The target was a DUF2384 domain-containing protein from Pseudomonadota. Its binding site comprised an N-terminal loop and two helical stretches, and the binder was a 119-residue nanobody.

Target sequence: MAGQLQDVSIPHDVQERTALVTFIKIAEAWGLTTDQQIVLLGAPARSTFFKWKKEGGAIPSDTLERISHVFSIYKCLNILFPDPQRADQWIKRENKYWHGRSALDHMMKGRMADLIDVRRYLDAQRGG

Starting nanobody: QVQLVESGGGLVQAGGSLRLSCAASGITLLINAMGWYRQAPGKERELVAGILIYEPSTYYADSVKGRFTISRDNAKNTVYLQMNSLKPEDTAVYYCAAPEVLSTRFSYWGQGTQVTVSS

Backbone model:
């Protein structure tokens, strides 16, 4: 769709806070612990993480990029698996591609590249 | 991945009311904001009202403040636009839209629903 009308009614800081809330909802659907959520976000201090949740704040660009990869992973899973329960459970399932570890185990290594690996794996499963 | 379907348009006399609905389906967890746009013949689309799905925040264009109310029912993945005290100037096709996550651009659009306000 041609985006002839650009919406400037959502301030940047609100958009960032809304992205974090959405990330947390995905993490809840995947059954992730707080510690696992923190690793996915690039290991901010726990106090910083809870401050973001409570009050908002400037979220680093690296953390927003990690969130965007998580959004893409969630999106791909829900395209691949019509059953939402199967889509949400996939992240913890053992996978031969990671030598018996889950995609979640792989992402717990904590690097941006680890998130990108899972995103690319899922993109390949979609065929495009 | 996300489909938006509007309903509730129609013909109404000036001073009347209509309620528009926008039902979202697909990967709706990623829908964290929704807006209503309208487009009258020969005019550009304009943002009329917006709402955040996970936070208590709304937006209204000056031309509709006090007359239109946007609301949401998250259990039904539906957003409503209550339009009161309608004027002939409100005549337009009304579109529901949602942005791509982490974007200021509205990427998902419904097909539109016609609202016609007669004098």

All structures and binding effects were computed rather than measured. Numbering runs sequentially along each chain, without an antibody scheme, and residues belong to the nanobody unless assigned to the target.

## Round 1

The Glu55 to Leu variant was predicted to gain affinity. In CDR2, glutamate had formed a salt bridge with target Arg17. Leucine gave up that charge pair but still lay against Arg17 and also reached target Thr18, suggesting that nonpolar contact was worth more here. The swap was carried forward.

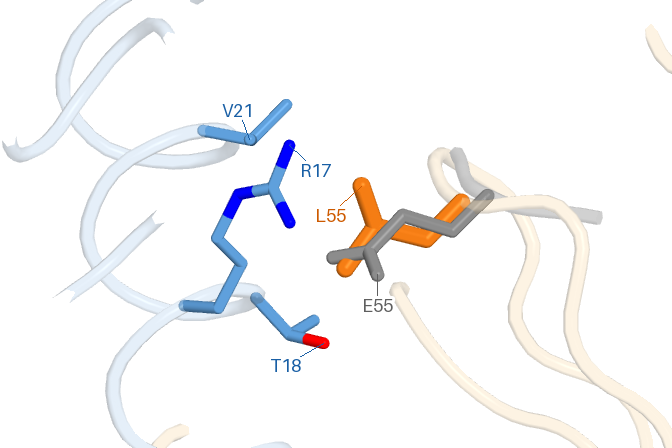
Glu55 to Leu, with the old side chain gray, the new one orange, and target Arg17, Thr18 and Val21 blue. Here and below, any dashes link polar atoms that lie close in one sampled model; the text counts only contacts that most of the models share.

## Round 2

When Leu52 to Arg, Pro99 to Phe and Arg105 to Ser were modeled, the complex was destabilized relative to the best design so far. Arg52 hydrogen-bonded to the backbone of target Ser9, and Phe99 reached target Gly3 and Gln6. However, Asn32 and Tyr54 lost contact with target Thr22, which may have outweighed those additions.

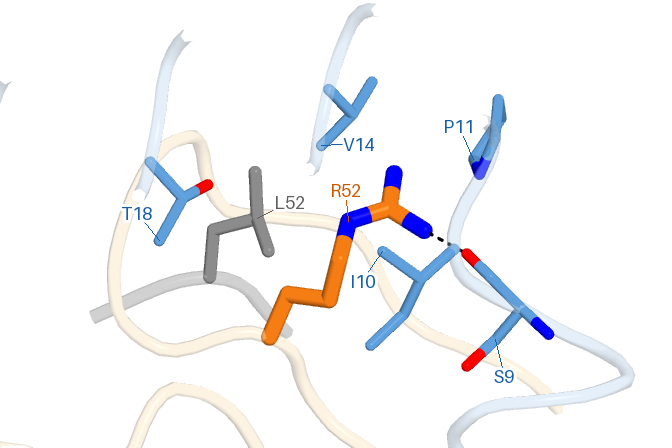
Leu52 to Arg near target Ser9, Ile10 and Val14.

## Round 3

Leu29 to Val, Leu30 to Asn, Leu52 to Phe and Leu55 to Phe left a much weaker predicted binder, with no reliable placement on the target. The two CDR1 leucines had covered a patch including target Ile26, Phe71 and Tyr74. Smaller or polar replacements might cover it poorly, although the CDR2 swaps could also have contributed.

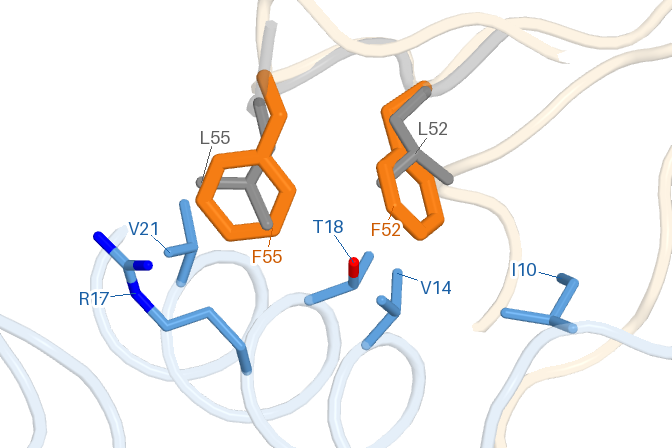
Leu55 to Phe and Leu52 to Phe, overlaid on the earlier pose near target Val14, Arg17 and Thr18.

## Round 4

Ala33 to Leu, Leu52 to Arg and Arg105 to Ser were together predicted to be affinity-reducing. Leu33 reached target Leu5, Val8 and Ile10, where alanine had made no lasting contact, and Arg52 again bonded to target Ser9. These contacts did not explain the loss, though placing a charge beside nonpolar target Ile10 and Val14 may have been costly.

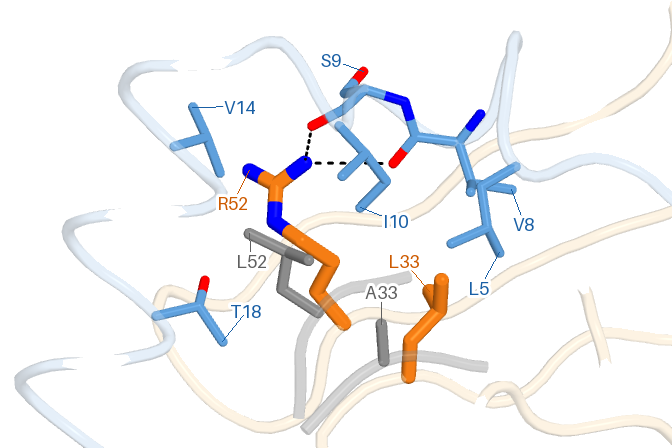
Leu52 to Arg and Ala33 to Leu near target Val8, Ser9 and Ile10.

## Round 5

By prediction, Leu30 to Ser, Leu55 to Gly and Leu102 to Gly made binding far weaker. No dependable complex emerged. The swaps removed nonpolar side chains from target Arg17 and Thr18 and from the patch around target Phe71, probably weakening the hold on both helices at once.

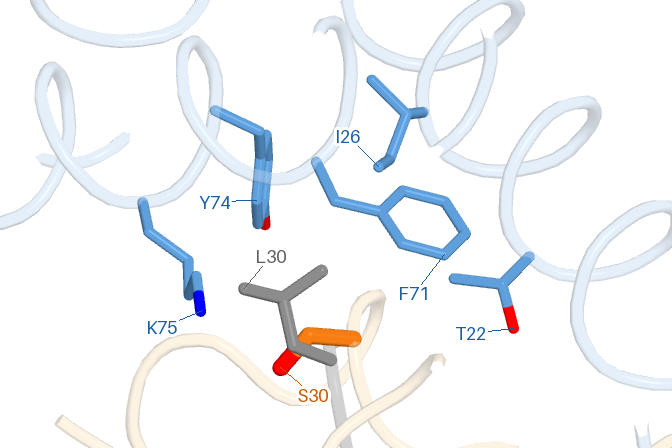
Leu30 to Ser near target Phe71, Tyr74 and Lys75.

## Round 6

The variant with Leu30 to Gln, Tyr54 to Gln and Leu55 to Lys was predicted to lose much of its affinity. Its position on the target was uncertain. Polar groups replaced three packing side chains, and lysine may also have been repelled by target Arg17.

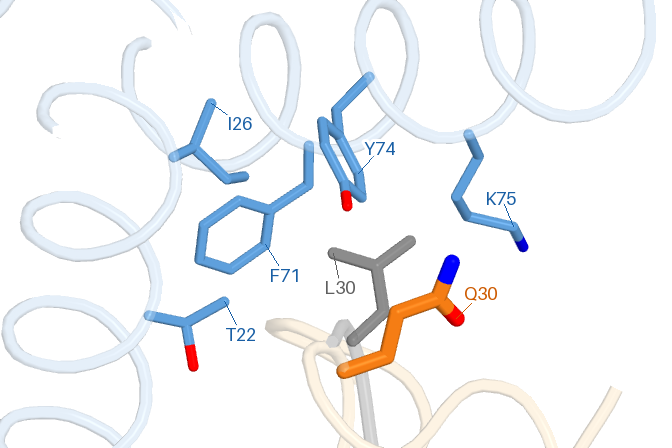
Leu30 to Gln near target Ile26, Phe71 and Tyr74.

## Round 7

Modeling Leu55 to Gln gave a less stable complex. Glutamine kept the contacts with target Arg17 and Thr18 and added a hydrogen bond to the latter, while Asn32 and Tyr54 disengaged from target Thr22. Like glutamate, it fared worse than leucine, perhaps because a polar contact did not repay the cost of shedding water.

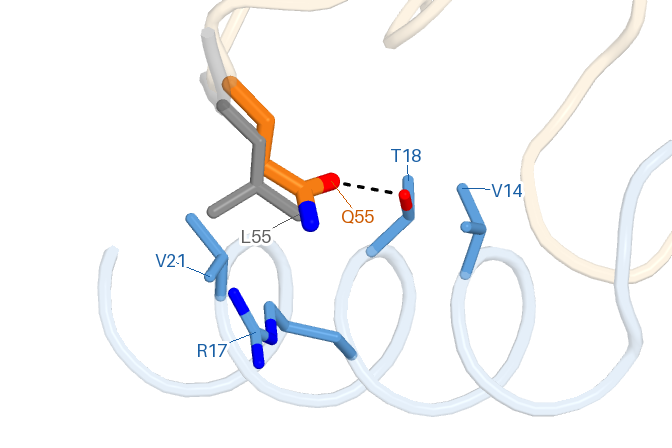
Leu55 to Gln beside target Arg17 and Thr18.

## Round 8

Ile27 to Leu, Leu30 to Val, Ala33 to Lys and Tyr54 to Asn produced a far weaker predicted binder. Ile27 and Leu30 had rested on target Tyr74 and Lys75, and Tyr54 on target Val21, Thr22 and Lys25. The variant could not be placed reliably, and no single swap could be blamed.

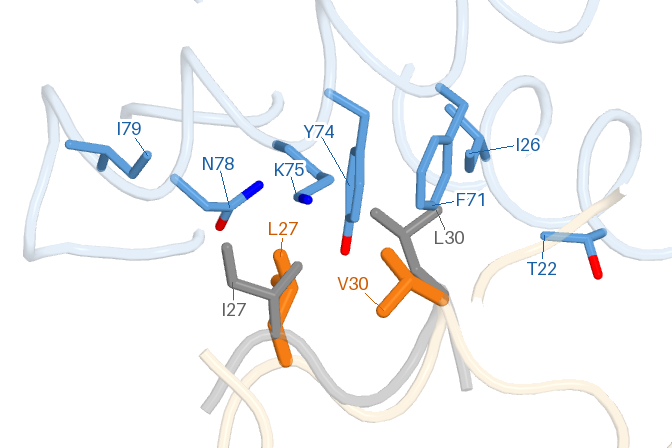
Ile27 to Leu and Leu30 to Val near target Phe71, Tyr74 and Lys75.

## Round 9

Asn32 to Ile, Ala33 to Leu and Arg105 to Ser were computed to be affinity-enhancing. Ile32 exchanged a hydrogen bond to target Thr22 for packing against it, retaining contact with target Thr18. Leu33 met target Val8 and Ile10, while Ser105 only grazed the N-terminal loop. Because round 4 shared the latter two swaps, the difference lay in adding Ile32, omitting Arg52, or both. All three swaps entered the best design so far.

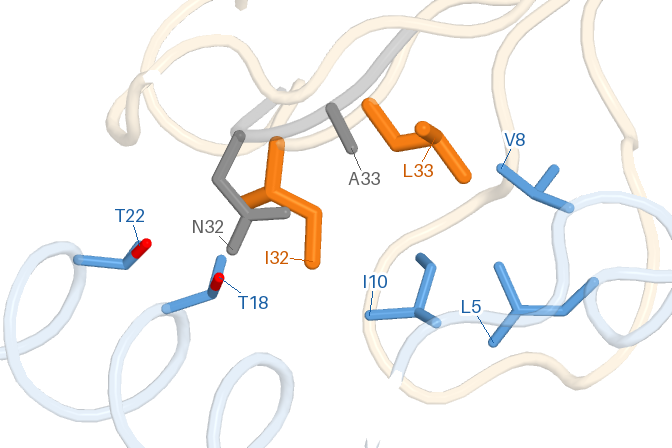
Asn32 to Ile and Ala33 to Leu near target Val8, Ile10, Thr18 and Thr22.

## Round 10

In the prediction, Leu55 to Arg, Pro99 to Thr, Glu100 to Leu and Ser103 to Ala weakened binding greatly. The nanobody shifted, and Arg55 contacted target Val14 instead of Arg17 and Thr18, possibly through charge repulsion. CDR3 lost both the Glu100 salt bridge to target Lys75 and the Pro99 contact with target Leu5.

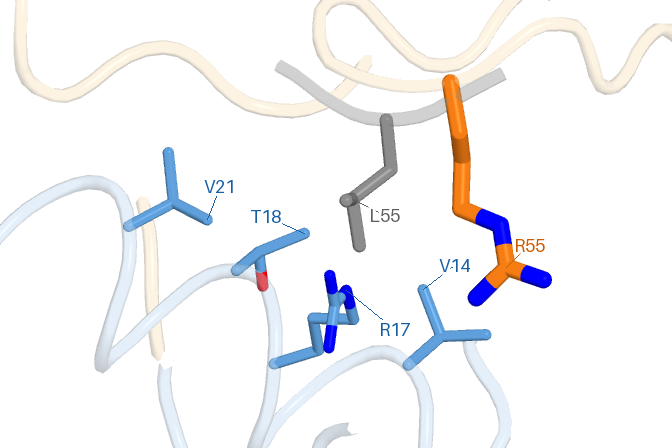
Leu55 to Arg near target Val14, Arg17 and Thr18.

## Round 11

The variant with Thr28 to Ile, Ile53 to Asn and Ser107 to Gly was expected to lose affinity sharply. None of these positions touched the target consistently, before or after. Yet the binder moved and Leu33 left target Val8, suggesting an indirect effect on loop shape.

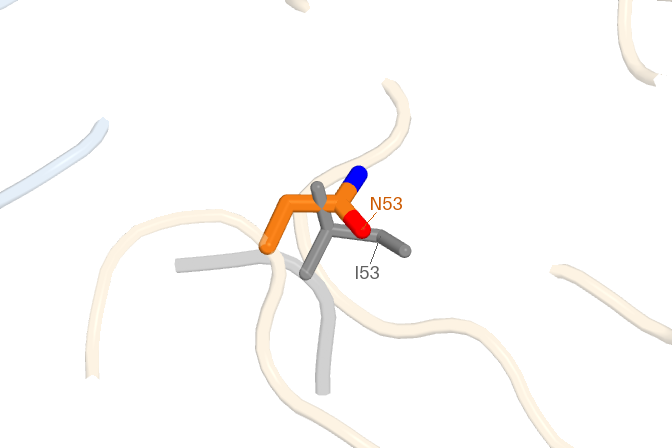
Ile53 to Asn, with no target residue close enough to be drawn.

## Round 12

When Thr28 to Ile, Leu102 to Gly and Thr104 to Gln were modeled, the complex was about as stable as before. Gln104 preserved a backbone hydrogen bond with target Leu5, while Gly102 gave up contact with target Ser68 and Phe71. Leu102 thus seemed dispensable, unless the other swaps compensated. The swaps were not retained.

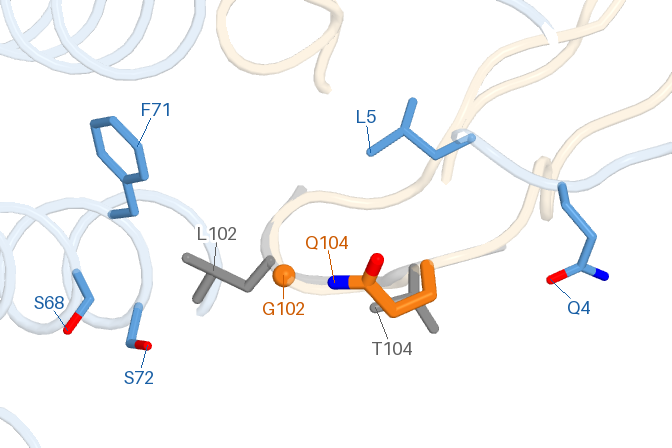
Thr104 to Gln and Leu102 to Gly near target Leu5, Ser68 and Phe71.

## Round 13

Thr104 to Ile left the nanobody a much weaker predicted binder. The backbone bond with target Leu5 disappeared, as did the hydrogen bond from framework Tyr37 to target Gly3. Since threonine and glutamine both supported the backbone pairing, a polar side chain here may help CDR3 align with the target's loop.

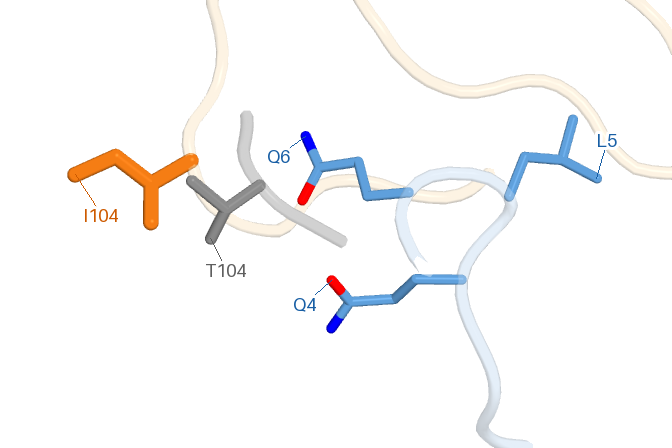
Thr104 to Ile beside target Gln4, Leu5 and Gln6.

## Round 14

Leu30 to Ser, Ile32 to Arg and Leu102 to Gly were predicted to be strongly affinity-reducing, and yielded no trustworthy binding geometry. Gly102 had been tolerated in round 12, so the likelier causes were losing Leu30 from the target's aromatic patch or introducing arginine beside target Thr18 and Thr22.

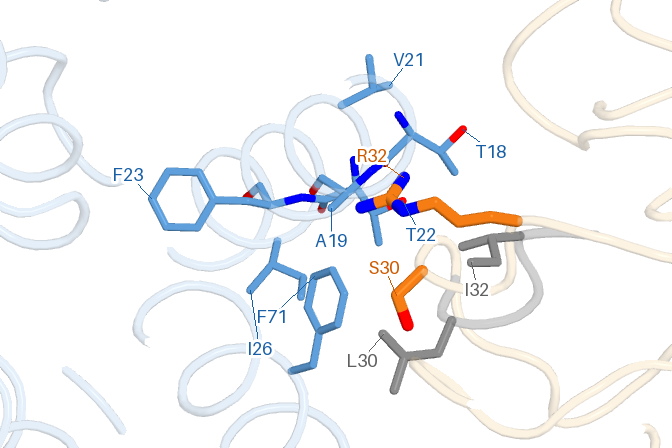
Leu30 to Ser and Ile32 to Arg, overlaid on the earlier pose near target Thr18, Thr22 and Phe71.

## Round 15

As computed, Ile32 to Gly, Leu102 to Phe and Ser105 to Arg made binding far weaker. Phe102 added contacts with target Ala19 and Ile67, but Gly32 only brushed target Thr18, and Tyr37 lost its hydrogen bonds to target Gly3 and Asp7. The wider reach of the ring apparently could not offset these losses.

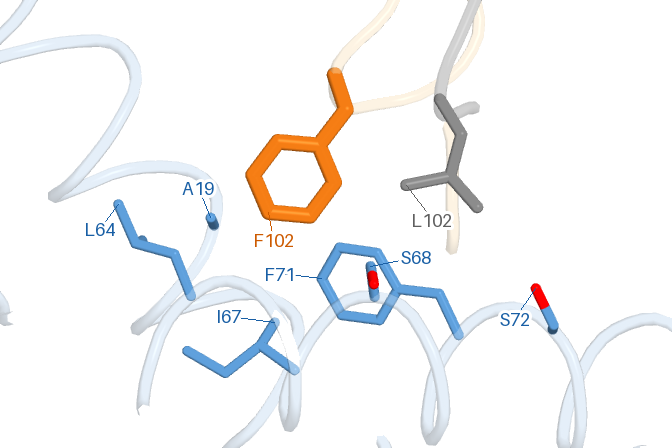
Leu102 to Phe near target Ala19, Ile67, Ser68 and Phe71.

## Round 16

The variant with Leu52 to Ser, Ser57 to Trp, Pro99 to Phe and Ser103 to Gly was predicted to gain affinity. Ser57 had scarcely reached target Val14, whereas tryptophan spread across target Val8, Ile10, Pro11 and Val14, perhaps helped by the smaller Ser52. Phe99 maintained contact with target Leu5, although Ile27 left target Tyr74 and Asn78. The broad nonpolar contact of Trp57 was a plausible cause, but was not tested alone. All four swaps were kept.

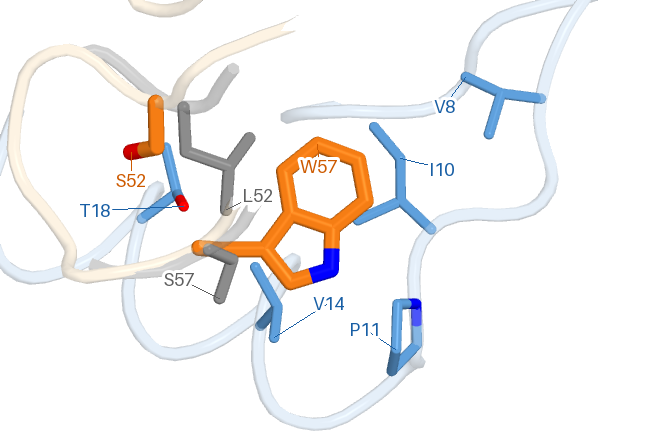
Ser57 to Trp and Leu52 to Ser near target Val8, Ile10, Pro11 and Val14.

## Round 17

Modeling Thr28 to Ile, Ile32 to Pro and Leu55 to Asn gave a greatly destabilized complex. Asn55 hydrogen-bonded to target Thr18 but no longer reached target Val14. The binder shifted, and Tyr37 lost its bond to target Asp7. Polarity at position 55 may again have hurt, and proline may have strained CDR1.

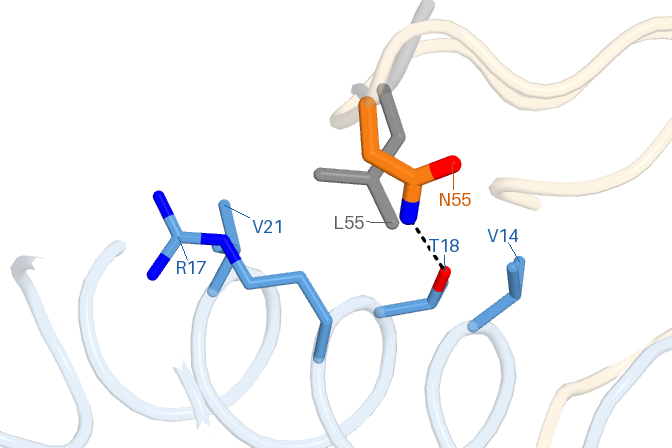
Leu55 to Asn near target Val14, Arg17 and Thr18.

## Round 18

Tyr54 to Leu gave a weaker predicted binder than the best design so far. Leucine still touched target Val21 and Lys25 but missed target Thr22, suggesting that the broad ring covered this helix better than a smaller aliphatic group.

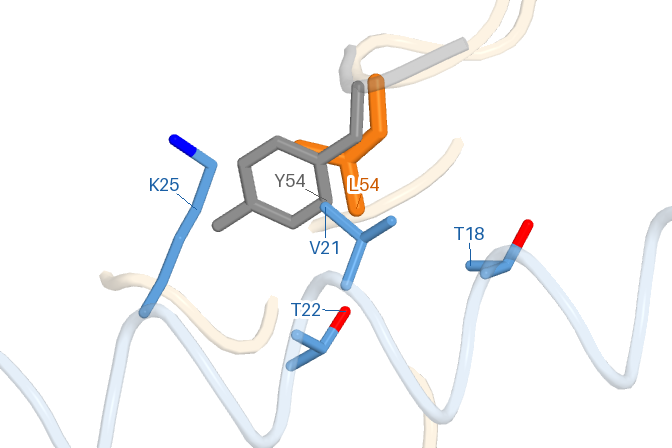
Tyr54 to Leu beside target Val21, Thr22 and Lys25.

## Overall best design

The round 16 design was best overall, with predicted binding far stronger than at the start. It combined Asn32 to Ile, Ala33 to Leu, Leu52 to Ser, Glu55 to Leu, Ser57 to Trp, Pro99 to Phe, Ser103 to Gly and Arg105 to Ser.

Final sequence: QVQLVESGGGLVQAGGSLRLSCAASGITLLIILMGWYRQAPGKERELVAGISIYLPWTYYADSVKGRFTISRDNAKNTVYLQMNSLKPEDTAVYYCAAFEVLGTSFSYWGQGTQVTVSS

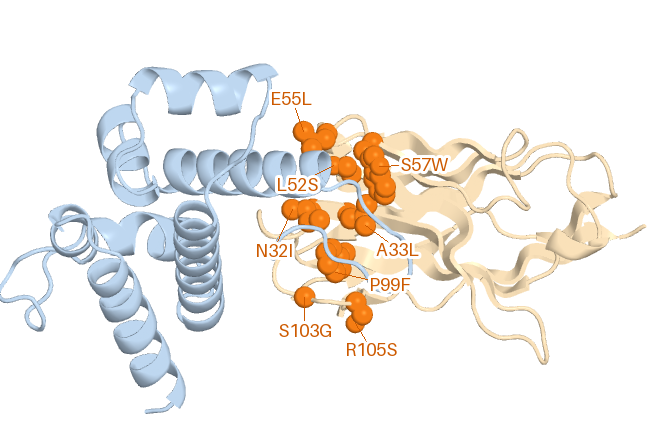
The final complex, with the target pale blue, the binder pale orange and the changed side chains as orange spheres.

The predictions favored broad nonpolar coverage of this target. Single swaps supported leucine at 55 against target Arg17 and Thr18, tyrosine at 54 over target Val21, Thr22 and Lys25, and threonine over isoleucine at 104, whose backbone finally paired with target Gln6. Combined swaps pointed, less directly, to leucines at 29 and 30 around target Tyr74, isoleucine at 32 on target Thr18, and a large aromatic at 57 over the nonpolar patch around target Ile10. Two polar links complemented this packing: Glu100 to target Lys75 and Tyr37 to target Asp7.

The predictions disfavored polar or charged residues at 55, and every combination that replaced Leu30 or placed arginine at 52. They also argued against assuming that noncontacting loop positions are free to change, or that an added hydrogen bond will repay the loss of existing packing.